An arginine on one of the target's loops is the most distinctive residue of this site, offering a charged side chain and several hydrogen bond donors beside a largely nonpolar patch. The target is a lipoyl-binding domain-containing protein from Actinomycetota, and the binder is an antibody Fv.

Target sequence: MAVLVTMPALGEDIVEGTVIRWLKQVGDRVEAGEPLVEVSTDKVDTEIPAEASGELHEIRVPAGRTAPVGTPIAVIEPLADVDDGGPGPGA

Starting design: VH: EVTLKESGPALVKPTQTLTLTCTFSGFSLSTALMGVGWIRQPPGKALEWLANIWSNDVKYYNPSLKNRLTISKDTSKNQVVLTMTNMDPVDTATYYCARLYSIVLDVWGQGTMVTVSS VL: DIQMTQSPSSLSASVGDRVTITCLASEDIFKDIAWYQQKPGKAPKLLIYADYFLNSGVPSRFSGSGSGTDYTLTISSLQPEDFATYYCQQIYIFPWTFGGGTKVEIK

This is the structural model for those sequences.
């Protein structure tokens, strides 16, 4: 099952974030915990780690776009059937 | 194999508080990305989302229920509990819990019918 | 809140037919949609998530597509076991909302 990476809640009262830049390209291998994307909110800029290992399959929110907390921003395809790392939105 | 099962009273009187327990197996709320959502369906009607809770204790509630809902988890028991206050006959529905894998409700329990009646 | 308007509310079709079910979102949901199948007396079953991703174990005759506000579920060749009600759900913004359902009956 593909893993939907979501816009995290980066603090109380944060309702959206803006993607600054992607640190990986579609087709890249990623490891859980590896920095994936840099996002900006009203209060903080931070890097969001990959929440699962696999291939970055799709970018759903390109750099420069704002998305609500909890929205899918990327898709990771796991490379092995037993690779089960996955977050909830706003982790 | 992932399974979930809802438990609670089949009959509730108006104004009472409903408490539903989701007991699940095949995953843990100590695992990242894992969560449980609650959804209801009145007889013959569409589905309505109620609340979510994830392993990191992030929670969301349907605001249409005007703070009547509380969701909590007991990770060691593989349980999630939903309470809904001030029950009314319009709340008569089948109540489902389902696994959240990230934001995807990928495995559902069988549901439990709750009737609100005098 | 995002309203999901599903059409048709019901349809009848024969085995082997191509069936298309439509959901219109009241605003752009950026392909953040899921589709469910529900048989009478049973829980919903996830078919499609995030527009076109097929859930594990779902037959390849099911597919999703769309963009903006307009989304479709397609069954390429209807089978007898596909008699059910189908629901769309937006997963873009809370509160999550479902369409009203489409009942598919086999002639």
């Amino acid at each position: 099952m593909a893993v939907l990476v979501t816009m995290p809640a980066l603090g109380e009262d944060i309702v959206e974030g803006t993607v600054i830049r992607w640190l990986k390209q579609v087709g890249d291998r990623v490891e859980a915990g590896e920095p994936l994307v840099e996002v900006s909110t009203d209060k903080v800029d931070t890097e969001i780690p990959a929440e699962a290992s696999g291939e970055l399959h799709e970018i759903r929110v390109p750099a420069g776009r704002t998305a609500p907390v909890g929205t899918p921003i990327a898709v990771i395809e796991p490379l092995a059937d037993v690779d089960d790392g996955g977050p909830g939105p706003g982790a | 194999e992932v399974t979930l099962k809802e438990s609670g009273p089949a009959l509730v009187k108006p104004t009472q508080t409903l408490t539903l327990t989701c007991t699940f197996s095949g995953f843990s709320l100590s695992t990242a990305l894992m969560g449980v959502g609650w959804i209801r369906q009145p007889p013959g009607k569409a589905l309505e989302w109620l609340a979510n809770i994830w392993s990191n204790d992030v929670k969301y509630y349907n605001p249409s229920l005007k703070n009547r809902l509380t969701i909590s988890k007991d990770t060691s028991k593989n349980q999630v509990v939903l309470t809904m206050t001030n029950m009314d006959p319009v709340d008569t529905a089948t109540y489902y819990c389902a696994r959240l894998y990230s934001i995807v409700l990928d495995v559902w329990g069988q549901g439990t019918m709750v009737t609100v009646s005098s | 809140d995002i309203q999901m308007t599903q059409s048709p509310s019901s349809l009848s079709a024969s085995v082997g037919d191509r069936v298309t079910i439509t959901c219109l979102a009241s605003e752009d949901i950026f392909k953040d949609i899921a589709w469910y199948q529900q048989k009478p007396g049973k829980a919903p079953k996830l078919l499609i998530y995030a527009d076109y991703f097929l859930n594990s174990g779902v037959p390849s005759r099911f597919s999703g597509s769309g963009s903006g506000t307009d989304y479709t579920l397609t069954i390429s060749s209807l089978q007898p076991e596909d008699f059910a009600t189908y629901y769309c759900q937006q997963i873009y913004i809370f509160p999550w909302t479902f369409g009203g359902g489409t009942k598919v009956e086999i002639k």

All structures and binding effects here come from computational prediction, with nothing measured at the bench. Numbering runs sequentially along each chain rather than by an antibody scheme, and binder residues are marked heavy or light.

## Round 1

The substitutions are L to G at heavy position 33 and F to N at light 30. The leucine rests against target E51, while the phenylalanine touches target R65 and hydrogen bonds through its backbone to R60. Binding drops sharply, per the model. No reliable pose emerges, so neither change can be singled out.

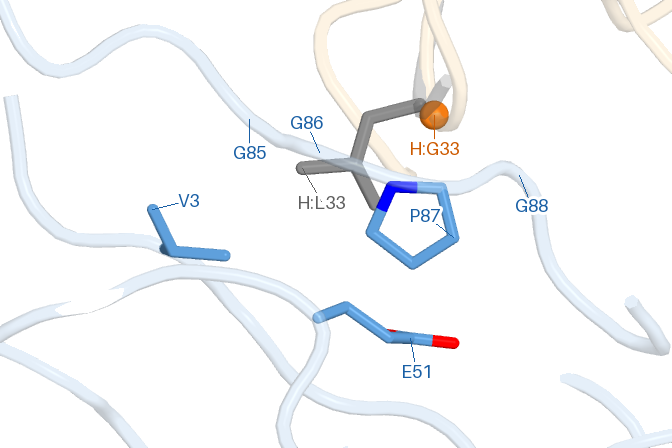
Heavy L to G at 33 near target V3 and E51, overlaid on the earlier pose, with the old side chain gray, the new orange and the target blue. Here and below, any dashes link polar atoms that lie close in one sampled model; some don't hold up in repeat predictions, and the text doesn't count them.

## Round 2

Heavy 33, against target E51, goes from L to M, and heavy 34, with no steady contact, from M to N. With both, engagement is expected to be badly impaired. The model cannot place this variant confidently, perhaps because a polar residue at heavy 34 unsettles CDR-H1.

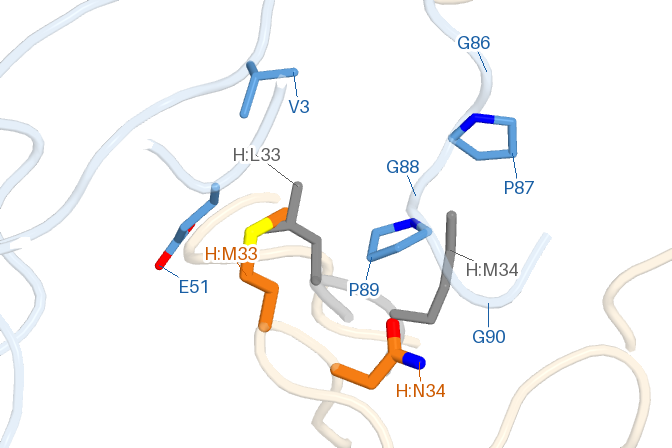
Heavy L to M at 33 and M to N at 34, near target V3 and E51.

## Round 3

This round combines A to G at heavy 32, Y to F at heavy 101 and F to W at light 53. The alanine grazes target G86 and P87, the tyrosine covers M1 and V3, and the phenylalanine meets A2, H57 and V75. The set is predicted to impair binding. The pose is uncertain, though tryptophan may be too bulky for its spot.

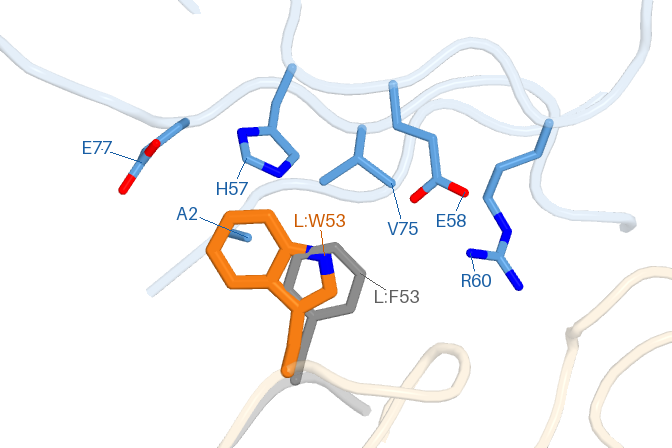
Light F to W at 53, near target A2, H57 and V75.

## Round 4

The heavy chain takes L to F at 33, Y to F at 101 and S to A at 102. The first two touch target E51, M1 and V3, and the serine hydrogen bonds to the target L4 backbone. Predicted binding falls steeply, with no dependable pose. Losing the serine hydroxyl is one plausible cause.

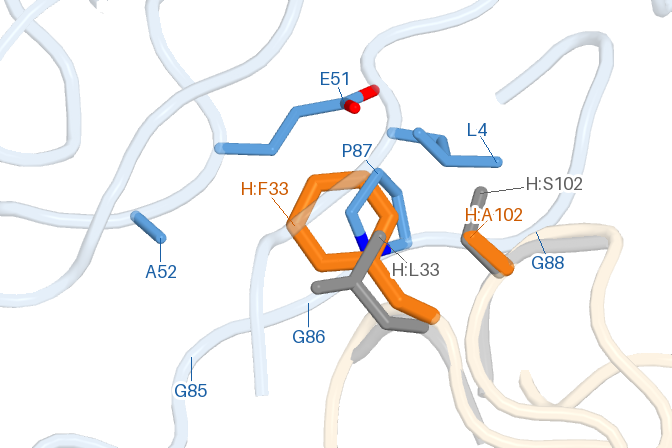
Heavy L to F at 33 and S to A at 102, near target L4 and E51.

## Round 5

Next come L to Y at heavy 33, F to E at light 30 and N to L at light 55. The leucine meets target E51, the phenylalanine meets R60 and R65, and the asparagine skims M1. If the binder takes these on, engagement is expected to be much weaker. There is no trustworthy pose to explain why.

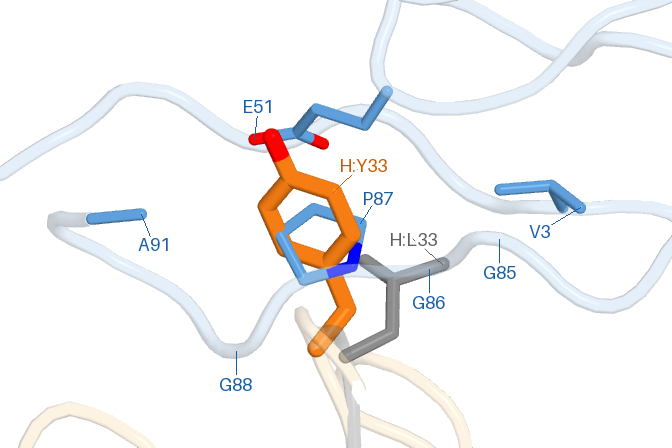
Heavy L to Y at 33, near target V3 and E51.

## Round 6

L to M at heavy 33, beside target E51, joins V to I at heavy 58 and Y to S at light 52. The valine has no regular partner, while the tyrosine hydrogen bonds to target E58. Together they are predicted to impair binding severely. No clear pose forms, and serine may be too short to reach that glutamate.

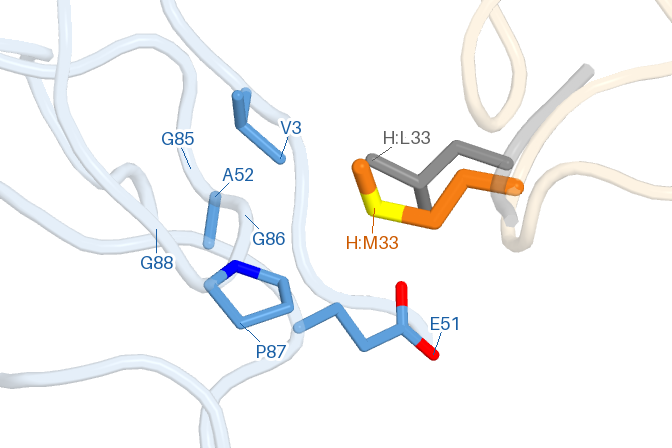
Heavy L to M at 33, near target V3, E51 and A52.

## Round 7

Still on the starting design, the substitutions are I to V at heavy 103, D to N at light 32 and Y to N at light 92. The isoleucine touches target L4, T6 and P72, and the aspartate forms a salt bridge with R60 and touches P72. The tyrosine lies on target P68 and T71, with a backbone hydrogen bond to T71.

Binding rises, per the model, making this the best design so far. Heavy V103 keeps target L4 and T6, light N32 hydrogen bonds to R60 and still meets P72, and light N92 retains the backbone bond. Heavy L33 adds packing with target V3 and light Y52 with E58, while heavy V104 eases off L4. The salt bridge appears dispensable, but no single substitution can claim the gain.

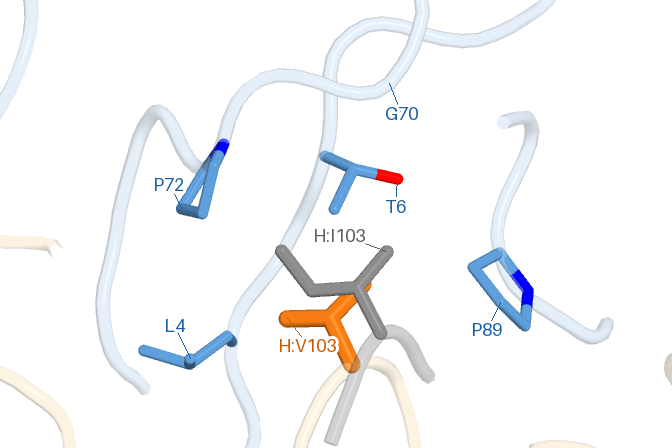
Heavy I to V at 103, near target L4, T6 and P72.

## Round 8

Building on round 7, the light chain takes D to A at 51 and Y to D at 52. The old aspartate brushes target R60, and the tyrosine hydrogen bonds to target H57 and E58. With this pair, engagement is expected to suffer greatly. Neither new residue holds a contact, and a carboxylate near target E58 may be repelled.

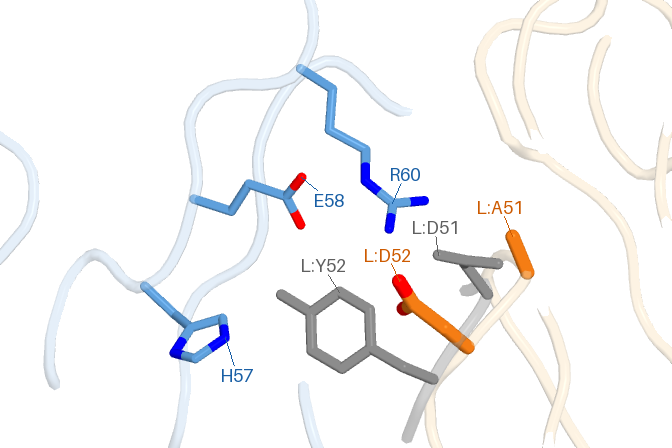
Light D to A at 51 and Y to D at 52, near target H57, E58 and R60.

## Round 9

V to W at heavy 104 replaces a CDR-H3 residue that only grazes target L4. It is predicted to impair binding by a wide margin. The tryptophan lies against target P72 and P89 in a different pose, suggesting that the original arrangement has no room for it.

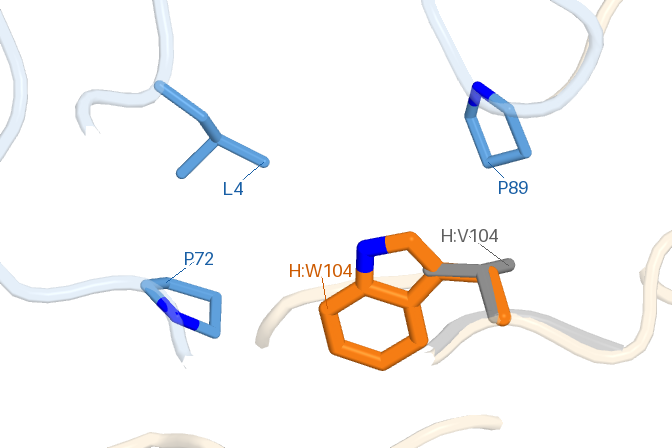
Heavy V to W at 104, with target L4, P72 and P89.

## Round 10

Y to P at light 52 replaces the hydrogen bonding partner of target H57 and E58. Modelled binding drops. Proline makes no lasting contact, although light D51 gains a backbone hydrogen bond to target R60. Losing the tyrosine's reach and hydroxyl is the likely cost, which also fits the serine and aspartate variants.

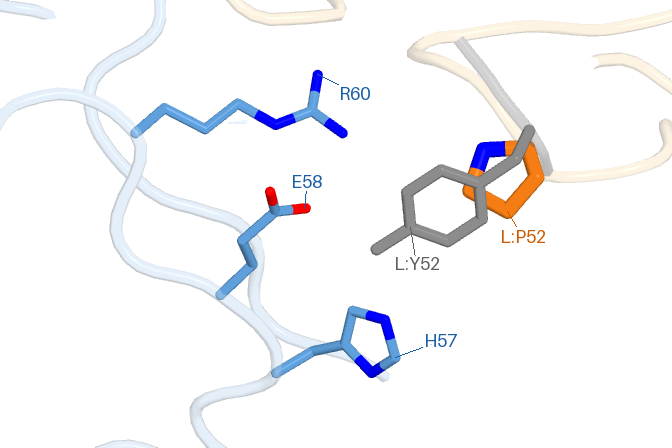
Light Y to P at 52, near target H57, E58 and R60.

## Round 11

The light chain takes A to G at 50, Y to Q at 52 and F to S at 53. The alanine meets target L4 and R60, the tyrosine H57 and E58, and the phenylalanine A2, H57 and V75. If all three go in, engagement is expected to be far poorer. The model finds no convincing pose, plausibly because CDR-L2 loses so much packing surface.

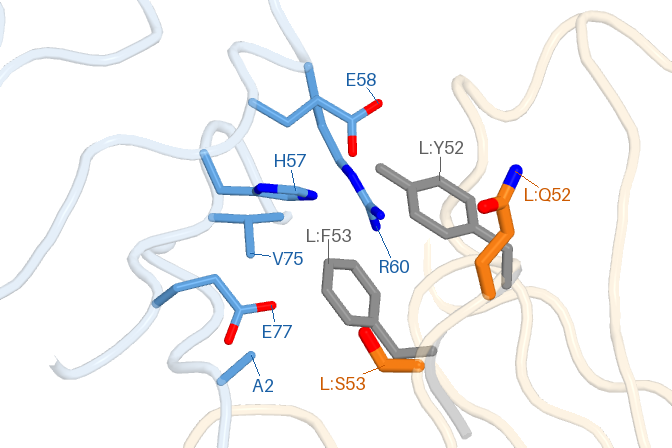
Light Y to Q at 52 and F to S at 53, near target H57, E58 and V75.

## Round 12

Here it is L to R at heavy 33, S to F at heavy 102 and I to M at light 93. The leucine touches target V3 and E51, the serine bonds to the L4 backbone, and the isoleucine rests on P68. Computed binding plunges, and the pose is unresolved. Phenylalanine cannot replace the serine's hydroxyl and may crowd the target strand.

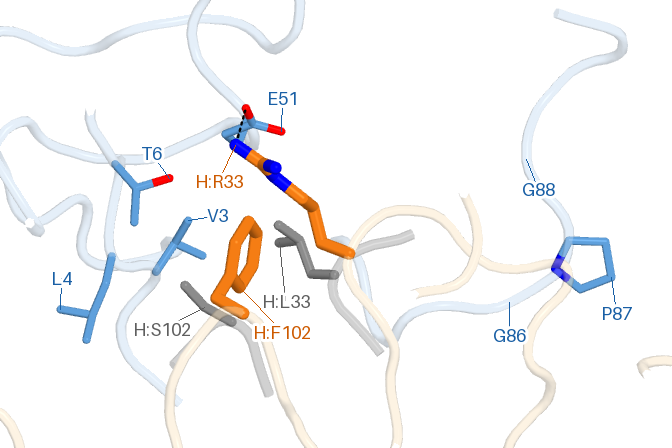
Heavy L to R at 33 and S to F at 102, near target V3, L4 and E51.

## Round 13

Y to F at heavy 60 removes the hydroxyl from a CDR-H2 ring that just reaches target V69. This is predicted to improve binding, and it joins the best design so far. The ring now packs against that valine, while light Y52 loses its packing with target E58. A fully nonpolar ring presumably suits the valine better, with no hydroxyl to strip of water.

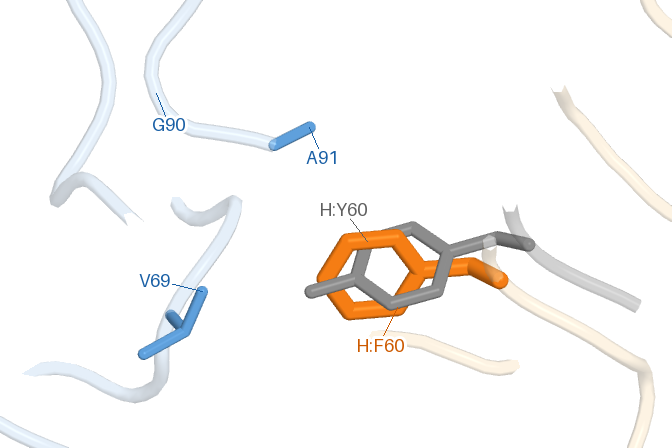
Heavy Y to F at 60, near target V69.

## Round 14

Y to L at heavy 101 comes with N to Y at light 32. The old tyrosine covers target M1 and V3, and the asparagine bonds to R60 and touches P72. Given both, engagement is expected to be greatly reduced. No firm pose results, and either lost aromatic packing or crowding near target R60 could be responsible.

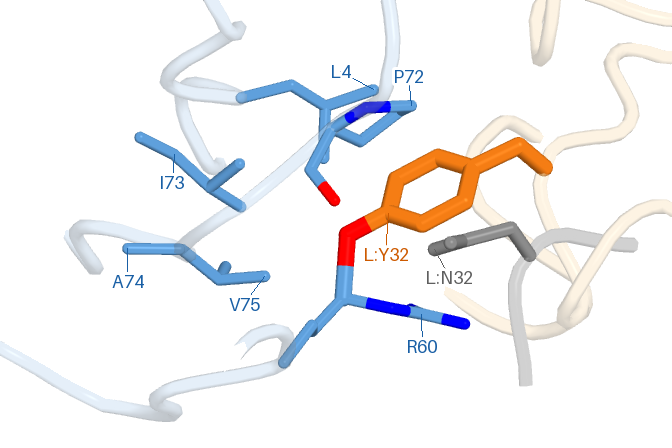
Light N to Y at 32, near target L4, R60 and P72.

## Round 15

The substitutions are L to Y at heavy 33, A to D at light 50 and I to Y at light 91. The leucine touches target V3 and E51, the alanine meets L4 and R60, and the isoleucine skims L4 and P72. The three changes are predicted to weaken binding drastically. The placement is unreliable, but added charge and bulk beside nonpolar target L4 are reasonable suspects.

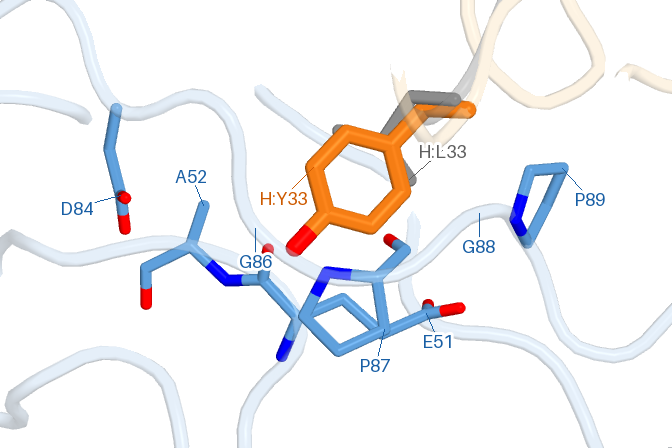
Heavy L to Y at 33, near target E51 and A52.

## Round 16

The light chain takes F to V at 53, where the ring meets target A2, H57 and V75, and I to L at 93, against target P68. Binding drops heavily, per the model. Leucine keeps its contact while valine holds none, so the missing ring is the likelier cause.

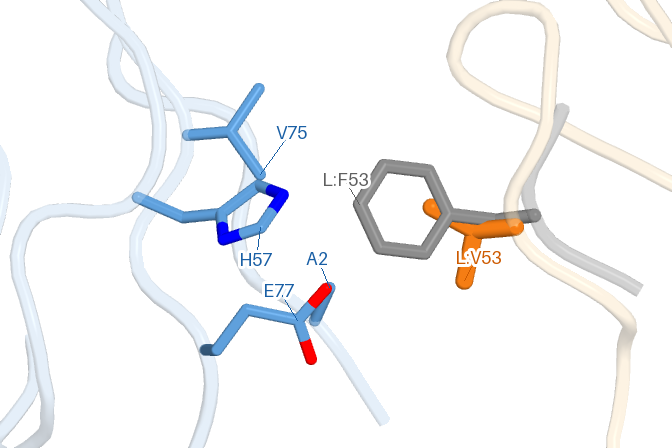
Light F to V at 53, near target A2, H57 and V75.

## Round 17

Three phenylalanines change: F to L at heavy 60, F to R at light 53 and F to V at light 94. The first lies on target V69, the second on A2, H57 and V75, and the third on G70. If the binder adopts these, engagement is expected to be strongly impaired.

The pose shifts, leaving the leucine and valine with only glancing contacts. The arginine touches target A2, hydrogen bonds to H57 and forms a salt bridge with E77, which apparently cannot repay the lost aromatic packing.

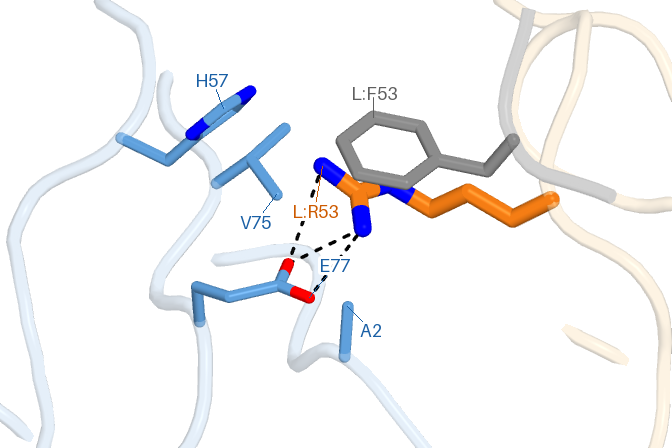
Light F to R at 53, near target A2, H57 and E77.

## Round 18

W to F at heavy 54 is paired with F to N at light 30, replacing rings that lie against target P89 and R65, respectively. Predicted binding rises, and both are kept. Heavy F54 has no steady contact, while light N30 hydrogen bonds to the target R60 backbone. Heavy V58 gains target A9, and light F94 loses G70.

The new hydrogen bond may help, though neither substitution is isolated. The same asparagine appears in round 1, so that loss may reflect the glycine at heavy 33 or the different background.

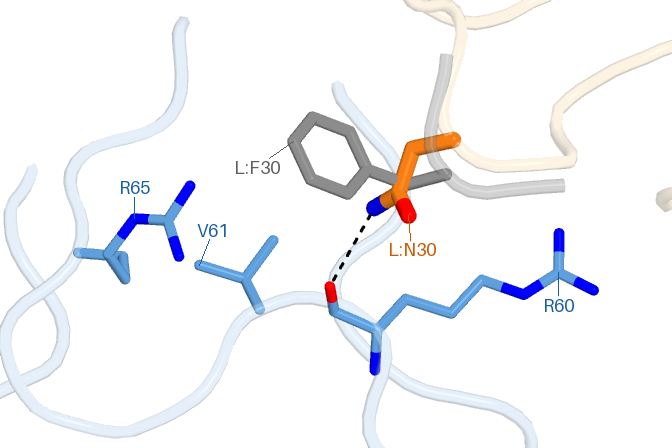
Light F to N at 30, near target R60, V61 and R65.

## What the predictions favor

The round 18 design ranks highest, with predicted binding far above the start. It carries heavy F54, F60 and V103 and light N30, N32 and N92, from rounds 7, 13 and 18.

Final design: VH: EVTLKESGPALVKPTQTLTLTCTFSGFSLSTALMGVGWIRQPPGKALEWLANIFSNDVKFYNPSLKNRLTISKDTSKNQVVLTMTNMDPVDTATYYCARLYSVVLDVWGQGTMVTVSS VL: DIQMTQSPSSLSASVGDRVTITCLASEDINKNIAWYQQKPGKAPKLLIYADYFLNSGVPSRFSGSGSGTDYTLTISSLQPEDFATYYCQQINIFPWTFGGGTKVEIK

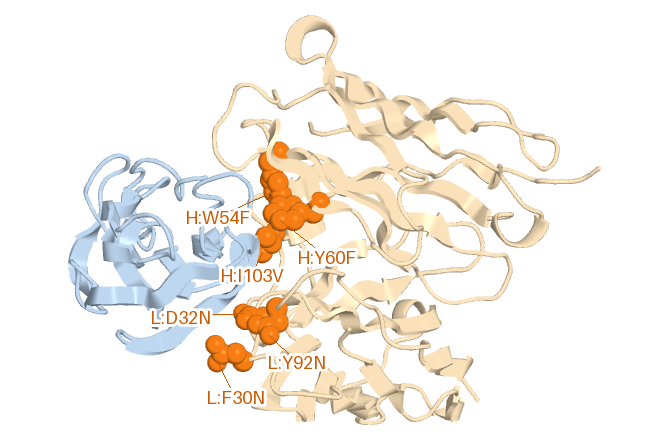
The whole final complex, with the target pale blue, the binder pale orange and side chains that differ from the start as orange spheres.

Around target R60, the predictions favor compact, neutral hydrogen bonding partners: asparagines at light 30 and 32, supported by the backbones of light K31 and A50. Nearby, they favor tyrosine at light 52 for target H57 and E58, and phenylalanine at light 53 for target A2, H57 and V75.

Along the target's N-terminal stretch, they favor rings at heavy 101 and light 49, serine at heavy 102 for the target L4 backbone, and small nonpolar residues at heavy 103 and 104. Heavy F60 on target V69, heavy L33 on E51, light I93 on P68 and the light N92 backbone bond to T71 round out the interface.

The clearest things to avoid are tryptophan at heavy 104 and losing the tyrosine at light 52. Every variant replacing heavy L33, Y101 or S102, or light A50 or F53, is also predicted to bind worse, though those changes always come with others, so the evidence for each is less direct.